The target is a DUF218 domain-containing protein from Planktothrix.

Target sequence: MVSHIVVTEGLVFRENFAQNYFLSNYFEEVLKQVLKQVSENEKVYISPGNCFECPESEEQYAAKYLLKHRPELQIFVPENVKDRPYLDTFDNARLLRKWLEQQEQWPLEEVILYCNKPHALRSQLMFKLCGYKVQKVMTSYPELANRTMPLRLVFYHYLPAHLLYEWGALIYNLIRFYKSKNKFKN

Starting minibinder sequence: SNLTLETVEGAKTDDELDELMSRLKYDFHEAQMRVENDDGGSIEEVRRLFILFFIALIRYIIADQ

Predicted structure:
């Protein structure tokens, strides 16, 4: 039986508002895809995410969203596994596995990942490196269509920097994975 | 974001650099989201955090040796 994994990677933080955390448009689109694709009897795991100094974490808000729209879903939110204040994609895969091992549910059979399109490569690679059998990655496109911004401004200020950032983040995650693997060899 | 060049240069141990890298990635993503969602974002803040991230990454790579 295939399992579904939600990668927690879409964040909106509004420093100026008392009820400051909403699911980002990116993350909401990921969750909408989950609502469309998951059958009633299939399990959904939500990767551990960041708290952002809020009462609840990314994965808690995501679980509430999914259950509000489909209360019959089997949603699993890992508990008591976070070991860093700021989690990245390697942590998403690593800490979900740690929780699954504690629950005696590791390894899973094949999994389907749900993430944003720009981050699909990094998510797929980190989950595969952590031992998941990734059958498919369901991507959602970040919502920029409702913003009017000159194409030149977007390209000049964001696209090249975004690509370089993604490469830097990938290099960082690969180094973290290598260090983690070496800790267990001796 | 309260992260500055002084903050980046002050991180010395592998654990401190790891925390810094994760904090920078998070703050950079948040700054991008604010600009993309027209929520008080600043292009200069995105650029500043981008530069700090790569400075910290270089320090992290060097420290691992």
């Amino acid at each position: 039986m295939v399992s579904h994994i939600v990668v927690t990677e879409g964040l909106v933080f509004r420093e100026n508002f008392a009820q400051n955390y909403f699911l980002s448009n990116y993350f909401e689109e990921v969750l909408k895809q989950v609502l469309k694709q998951v059958s009633e009897n299939e399990k959904v795991y939500i990767s551990p995410g960041n708290c952002f100094e809020c009462p609840e974490s990314e994965e808690q808000y995501a679980a509430k969203y999914l259950l509000k729209h489909r209360p019959e879903l089997q949603i699993f939110v890992p508990e008591n596994v976070k070991d860093r204040p700021y989690l990245d994609t390697f942590d998403n895969a690593r800490l979900l596995r740690k929780w699954l091992e504690q629950q005696e549910q590791w390894p899973l059979e094949e999994v389907i990942l749900y993430c944003n399109k720009p981050h699909a490569l990094r998510s797929q690679l980190m989950f595969k490196l952590c031992g998941y059998k990734v059958q498919k990655v369901m991507t959602s496109y970040p919502e920029l269509a409702n913003r009017t911004m000159p194409l030149r401004l977007v390209f000049y200020h964001y696209l090249p920097a975004h690509l370089l950032y993604e490469w830097g983040a990938l290099i960082y995650n690969l180094i973290r994975f290598y260090k983690s693997k070496n800790k267990f060899k001796n | 974001s309260n992260l500055t060049l002084e903050t980046v240069e002050g991180a010395k141990t592998d654990d401190e650099l790891d925390e810094l890298m994760s904090r920078l990635k998070y703050d950079f993503h948040e700054a991008q989201m604010r600009v993309e969602n027209d929520d008080g974002g600043s292009i200069e803040e995105v650029r500043r955090l981008f530069i700090l991230f790569f400075i910290a990454l270089i320090r992290y790579i060097i420290a691992d040796q």

All structures and changes in binding described here are computational predictions rather than laboratory measurements.

Q: The first round makes p.Arg23Lys in the binder's second helix. What comes of trading one positive side chain for another?

A: Predicted binding is essentially unchanged. Neither version can be placed reliably on the target, so there are no contacts to compare. The starting design remains the current lead.

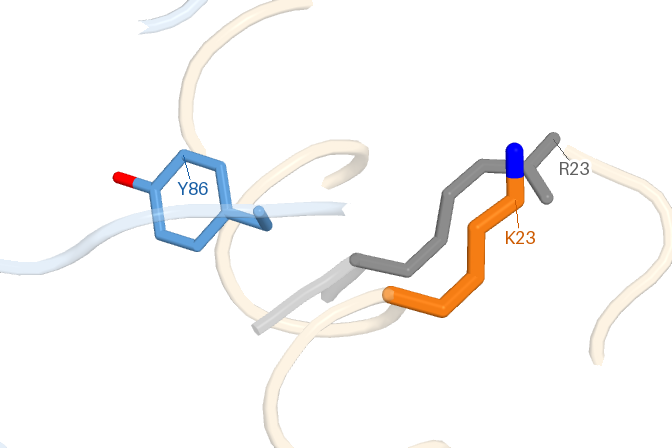
Binder substitution p.Arg23Lys, with the old side chain in gray, the new one in orange and target Tyr86 in blue. Each close-up shows one of several predicted models, with close polar atoms joined by dashes; the discussion ignores those that don't recur across predictions.

Q: What does p.Leu57Pro do in the binder's third helix?

A: The modelled interaction gets weaker, and leucine stays. The binder's placement is uncertain before and after, but proline lacks the backbone hydrogen-bond donor that a helix uses and may distort this one.

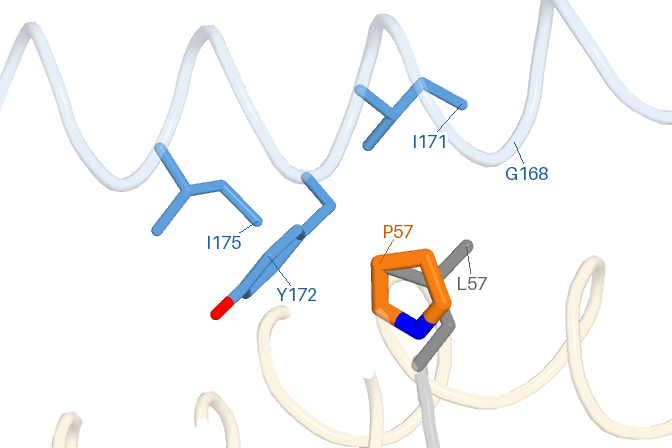
Binder substitution p.Leu57Pro with target Gly168, Ile171, Tyr172 and Ile175.

Q: How does the binder fare with p.Ser22Tyr in helix 2, p.Asp38Ile in the following loop and p.Arg47Leu in helix 3?

A: Predicted binding stays about the same, and the set is not kept. Three more hydrophobic side chains still give no dependable binding arrangement, and their separate effects cannot be told apart.

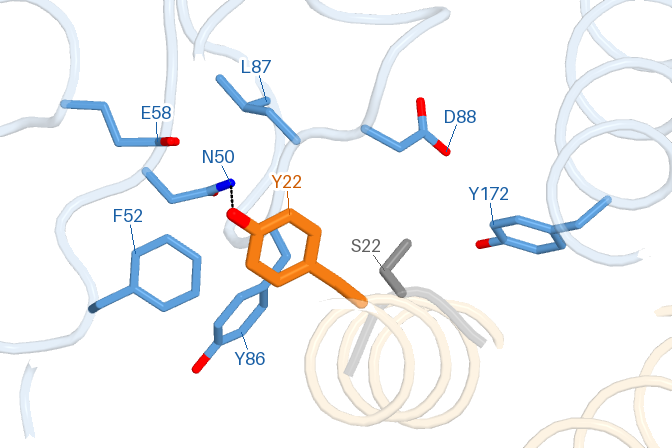
Binder substitution p.Ser22Tyr with target residues including Phe52, Tyr86 and Tyr172.

Q: What happens when p.Asp14Ala removes a negative charge from helix 2?

A: Predicted binding is improved, and this variant becomes the current lead. The binder now has a credible placement, in which Ala14 just grazes target Lys179. So light a contact hardly explains the gain. Alanine may instead steady the helix or ease repulsion within an acidic stretch of the binder.

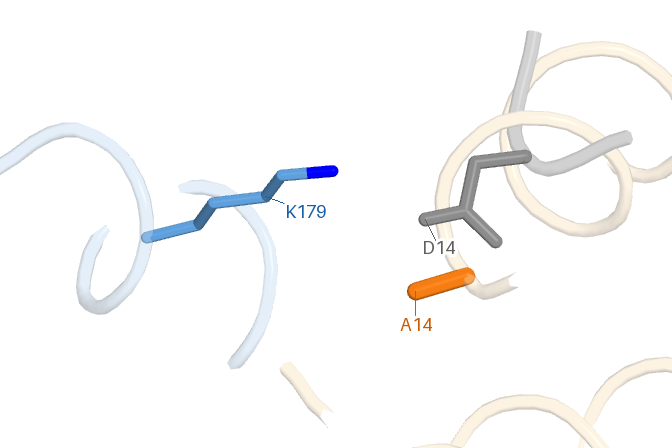
Binder substitution p.Asp14Ala with target Lys179.

Q: Does reversing a charge in the binder's loop with p.Asp39Arg matter?

A: Predicted binding is about level, so the current lead stands. Asp39 sits near the like-charged target Glu15, whereas arginine finds no lasting partner. Elsewhere, binder His29 settles against target Tyr86 and gains hydrogen bonds to it and to target Tyr165. These changes look favorable, yet bring no clear benefit.

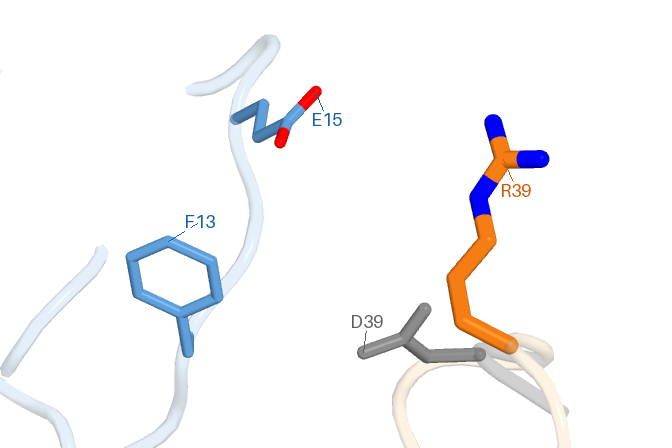
Binder substitution p.Asp39Arg with target Phe13 and Glu15.

Q: In helix 3, p.Tyr60His exchanges one aromatic ring for another. What follows?

A: Predicted binding is greatly reduced, and tyrosine is retained. Binder Tyr60 rests against target Tyr172 and Ile175, but with histidine the whole binder loses its reliable placement. The smaller, more polar ring probably covers this hydrophobic patch poorly.

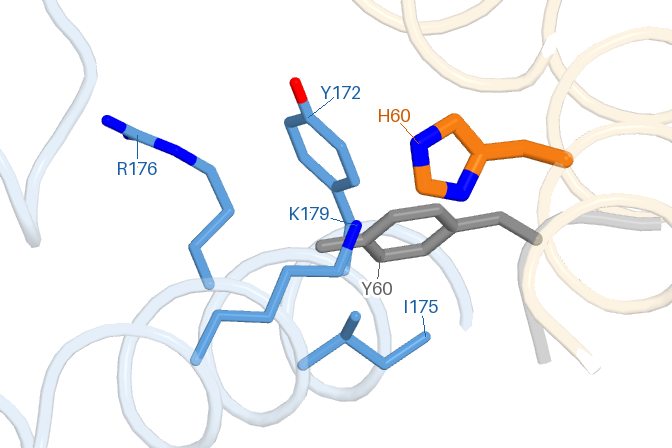
Binder substitution p.Tyr60His with target Tyr172, Ile175, Arg176 and Lys179.

Q: What is the effect of p.Arg47Val, also in helix 3?

A: It is expected to reduce affinity and is set aside. Binder Arg47 lies against target Tyr156, which the short valine apparently cannot reach. Binder Ser22 and Lys25 also lose their contacts with target Tyr86. New contacts from binder Arg23, Met33 and Asn37 to target Tyr86, Tyr26 and Asn25, respectively, do not seem to compensate.

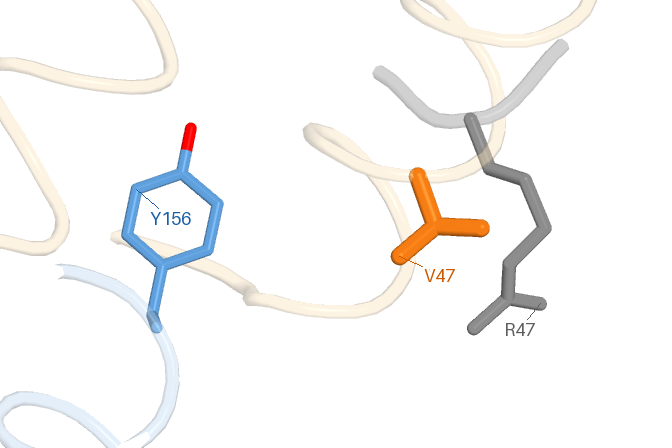
Binder substitution p.Arg47Val with target Tyr156.

Q: Suppose p.Asp15Met in helix 2 comes with p.Arg47Ile and p.Phe50Glu in helix 3. How does that compare?

A: Predicted binding is weaker, so none is carried forward. Binder position 15 loses a salt bridge to target Lys179, and position 47 leaves target Tyr156. Glu50 keeps phenylalanine's contacts with target Ala161 and Tyr165 and adds a hydrogen bond to the latter's backbone, while binder Gln32 and Asn37 gain hydrogen bonds to target His162 and Asn25. Burying a charge at position 50 may be costly, but this round cannot isolate the cause.

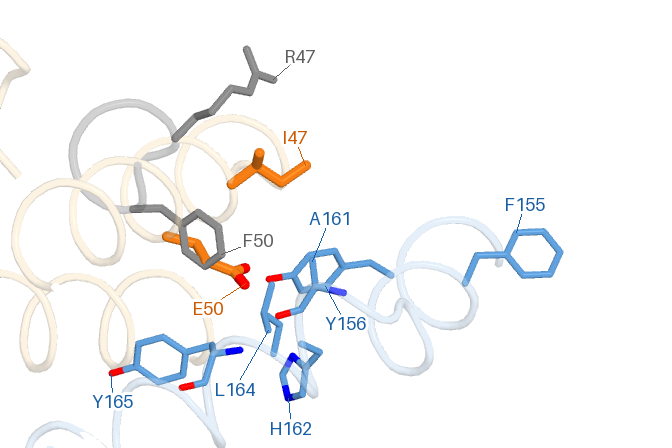
Binder substitutions p.Phe50Glu and p.Arg47Ile with target residues including Tyr156, Ala161 and Tyr165.

Q: What about p.Ser22Phe on its own in helix 2?

A: The modelled interaction gets much weaker, and the current lead holds. Binder Ser22 forms a hydrogen bond to the backbone of target Tyr86, while the variant has no trustworthy placement. Phenylalanine's side chain cannot make that bond and may crowd the target loop. The similarly bulky tyrosine was tried only in a design with no settled placement to lose.

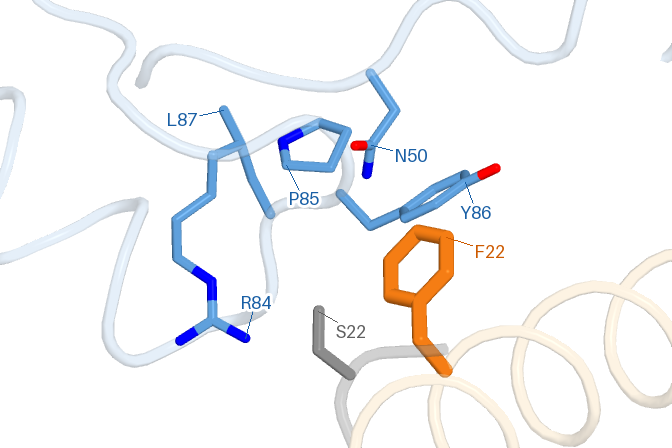
Binder substitution p.Ser22Phe with target residues including Arg84, Pro85 and Tyr86.

Q: This round combines p.Arg34Lys and p.Asn37Phe in helix 2 with p.Leu57Ile in helix 3. Which way does it go?

A: Predicted binding is reduced, and the trio is dropped. Lys34 fails to keep arginine's salt bridge to target Glu53. Phe37 meets target Phe13, Arg14 and Glu15, where asparagine met Val12. Ile57 keeps leucine's contact with target Gly168 but not Tyr172. Binder Asp18 and His29 gain contacts with target Arg84 and Tyr86, while binder Phe54 leaves target Tyr165. Any of the losses could contribute.

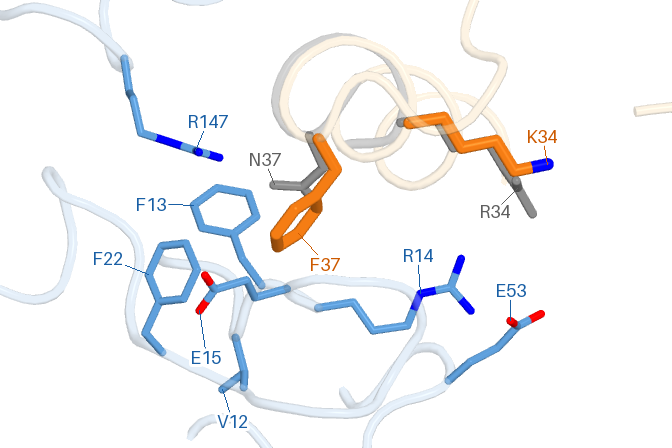
Binder substitutions p.Asn37Phe and p.Arg34Lys with target residues including Val12, Phe13, Arg14, Glu15 and Glu53.

Q: How does helix 2 respond to p.Tyr26Gln?

A: The substitution is expected to reduce affinity and is not adopted. Binder Tyr26 touches both Phe52 and Tyr86 of the target, whereas glutamine reaches only Tyr86. A broad ring seems better suited to spanning these aromatic loop residues.

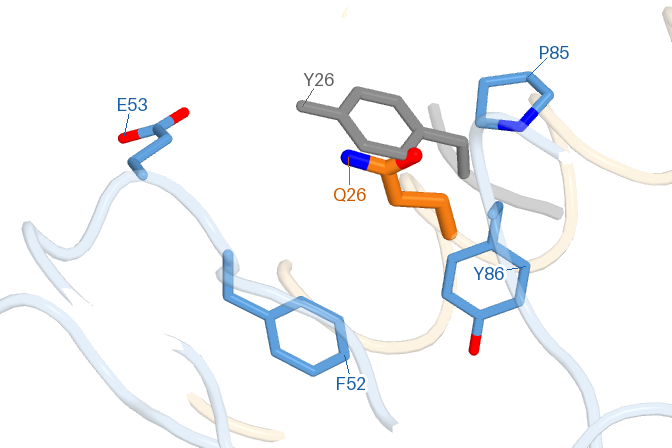
Binder substitution p.Tyr26Gln with target Phe52, Glu53, Pro85 and Tyr86.

Q: What if p.Arg34Gly removes a side chain from helix 2?

A: The modelled interaction weakens, so arginine stays. The salt bridge to target Glu53 disappears, as it does with lysine, although binder Tyr60 gains a hydrogen bond to target Lys179. Both the missing charge pair and glycine's tendency to loosen helices are plausible causes.

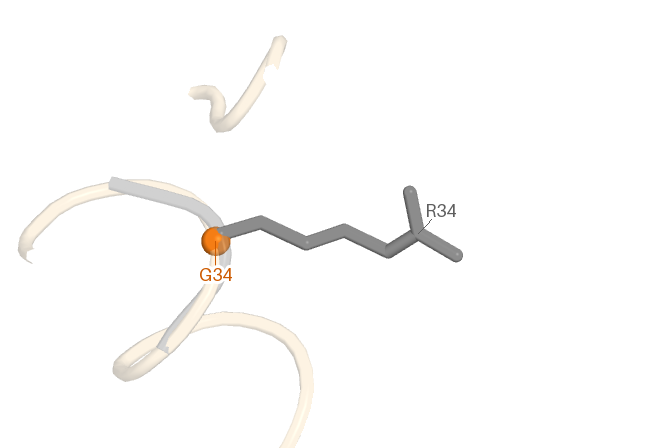
Binder substitution p.Arg34Gly, with the old binder laid onto the new pose and no target residue near enough to draw.

Q: In the same helix, what does p.His29Asn bring?

A: Predicted binding is weaker, and histidine is kept. Its ring leans on target Phe52, while asparagine only brushes target Tyr165. Binder Lys25 also leaves target Tyr86. These losses may outweigh new contacts from binder Ser22 and Arg23 to target Tyr86, and from binder Asp18 to target Tyr172.

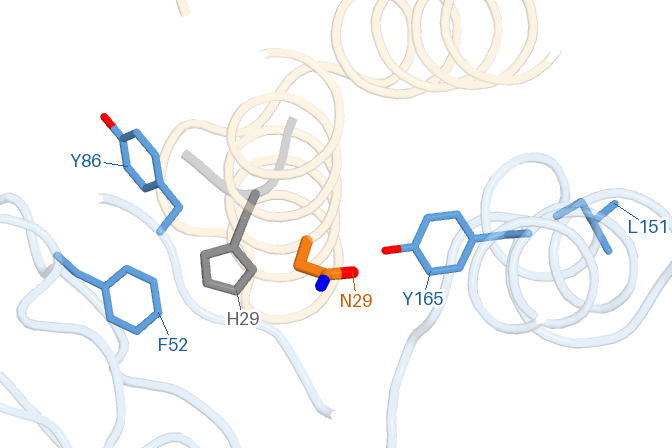
Binder substitution p.His29Asn with target Phe52, Tyr86, Leu151 and Tyr165.

Q: Take p.Gln32Leu in helix 2, p.Arg47Ile in helix 3 and p.Gln65Leu at the binder's C terminus. What is their joint effect?

A: Predicted binding is effectively unchanged, and the current lead stays. Position 32 moves from target Leu151 to Tyr156, position 47 moves from target Tyr156 to Phe155, and position 65 gives up faint contacts with target Ile175 and Lys179. Binder His29 and Ile43 also engage target Tyr165 and Phe155, respectively. Leu32 may cover the ring that position 47 vacates, which would help explain the contrast with valine alone.

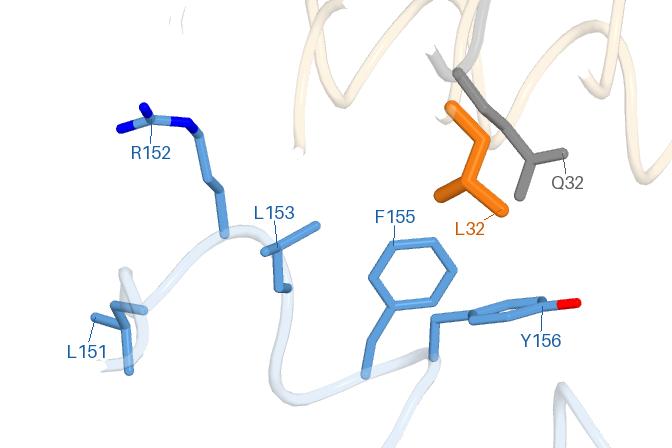
Binder substitution p.Gln32Leu with target residues including Leu151, Phe155 and Tyr156.

Q: With p.Asp18Gln, an acid in helix 2 becomes a longer, neutral amide. What results?

A: Predicted binding is far weaker, and the variant is discarded. Binder Asp18 makes a salt bridge with target Arg84 and hydrogen bonds with target Tyr172. With glutamine, the binder's placement becomes uncertain. The aspartate appears to be an anchor linking a target loop and helix, probably aided by both its charge and its short reach.

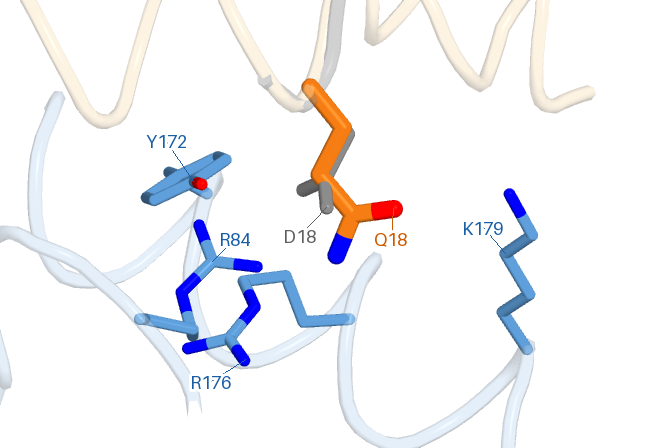
Binder substitution p.Asp18Gln, with the variant laid onto the earlier design's pose beside target Arg84, Tyr172, Arg176 and Lys179.

Q: Near the end of helix 3, p.Asp64Ser also replaces an acid. How does it fare?

A: The modelled interaction gets stronger, and Ser64 joins Ala14 in the current lead. Aspartate has no persistent target contact here, while serine lightly touches target Ile175 and Lys179. Binder Asp18 loses its backbone hydrogen bond to target Tyr172. These small changes do not clearly explain the gain.

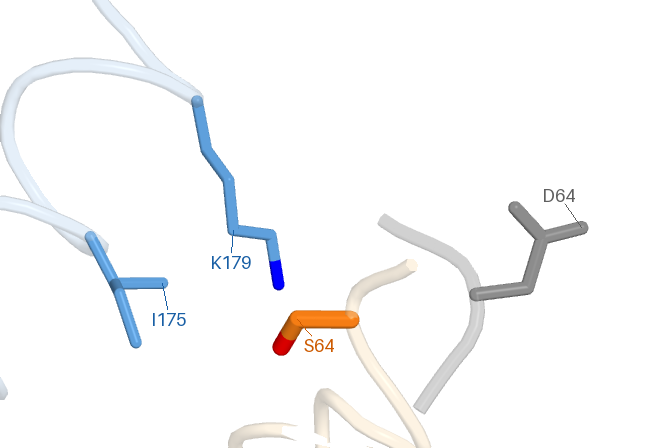
Binder substitution p.Asp64Ser with target Ile175 and Lys179.

Q: What happens when p.Phe53Ile puts a branched side chain in place of a ring in helix 3?

A: It is expected to enhance affinity and enters the current lead. Phe53 contacts target Tyr165 and Gly168, yet isoleucine has no regular partner, and the binder shifts. Binder Asp18 gains backbone hydrogen bonds to target Arg84 and Tyr172, and binder Tyr26 moves from target Tyr86 to Pro85. Binder Lys25 escapes the like charge of target Arg122, while binder Phe54 leaves target Tyr165. Removing the ring may let the rest of the interface seat better.

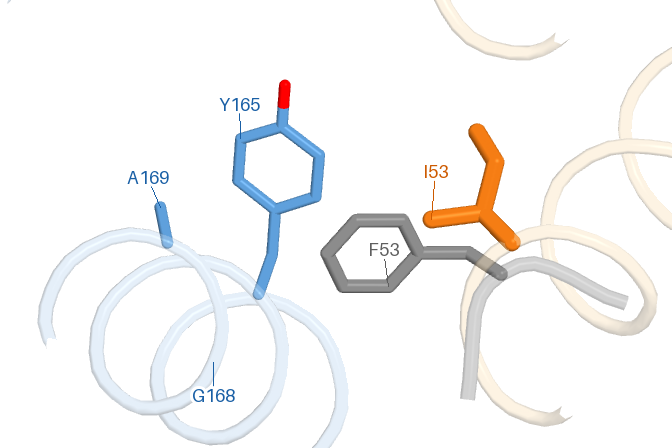
Binder substitution p.Phe53Ile with target Tyr165, Gly168 and Ala169.

Q: What comes of combining p.Ser22Asn and p.Lys25Gln in helix 2 with p.Asp39Arg in the loop?

A: Predicted binding is stronger, and all three are carried forward. Asn22 keeps serine's hydrogen bond to the backbone of target Tyr86 and also nestles against target Arg84 and Tyr86. Gln25 retains lysine's contact with target Tyr86 and adds Tyr172. Position 39 trades a glancing contact with target Arg14 for a salt bridge to target Glu53, which binder Arg34 also engages anew. Binder Tyr26 regains target Tyr86 but loses a hydrogen bond to Glu53, and binder Asp18 loses its backbone bond to target Tyr172. No single substitution can take the credit, and p.Asp39Arg alone made little difference in an earlier lead.

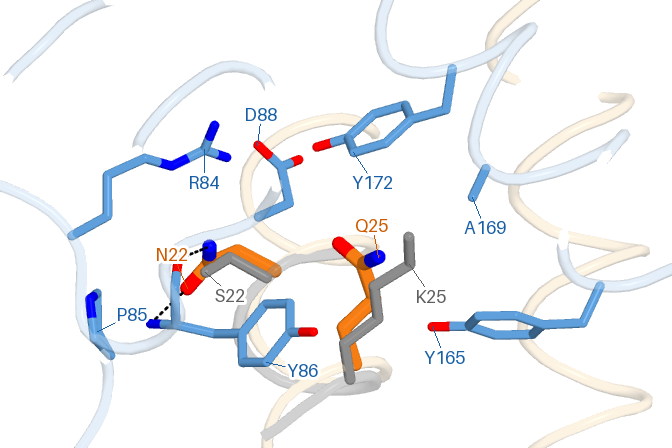
Binder substitutions p.Ser22Asn and p.Lys25Gln with target residues including Arg84, Tyr86 and Tyr172.

The best design of the series carries p.Asp14Ala, p.Ser22Asn, p.Lys25Gln, p.Asp39Arg, p.Phe53Ile and p.Asp64Ser. Its predicted binding is far stronger than that of the start, and its interface is modelled with confidence.

Final sequence: SNLTLETVEGAKTADELDELMNRLQYDFHEAQMRVENDRGGSIEEVRRLFILIFIALIRYIIASQ

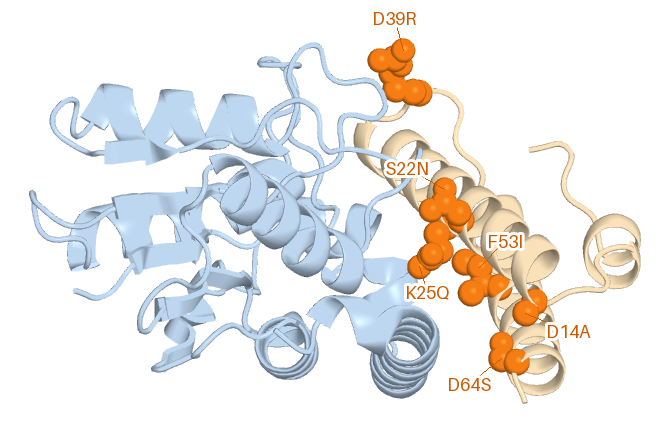
The whole final complex, with the target in pale blue, the binder in pale orange and the side chains that differ from the start as orange spheres.

Against the target's loops, the predictions favor a mix of polar anchors and rings on binder helix 2. Position 18 calls for aspartate, which in the final model pairs with target Arg84 and Arg176 and hydrogen-bonds to Tyr172. Position 22 suits a compact polar side chain that can bond to the backbone of target Tyr86, with glutamine at 25 fitting alongside. Rings at 26 and 29 cover target Phe52 and Tyr86. Arginine at 34 complements target Glu53, with less certain help from arginine at 39.

Against the target's helices, the predictions favor largely hydrophobic contacts from binder helix 3. Binder Phe50 meets target Phe155, Leu164 and Tyr165, binder Leu57 covers target Gly168 and Tyr172, and binder Tyr60 lies on target Tyr172 and Ile175. A long side chain at 47 reaches target Phe155 or Tyr156. Smaller residues can also serve, since isoleucine is preferred to phenylalanine at 53, and alanine at 14 and serine at 64 are preferred to aspartate.

The models argue most strongly against glutamine at 18, a bulky ring at 22 and histidine at 60. They also disfavor replacing the rings at 26 and 29 with amides, shortening 47 to valine, and placing glycine at 34 or proline at 57 within the binder's helices.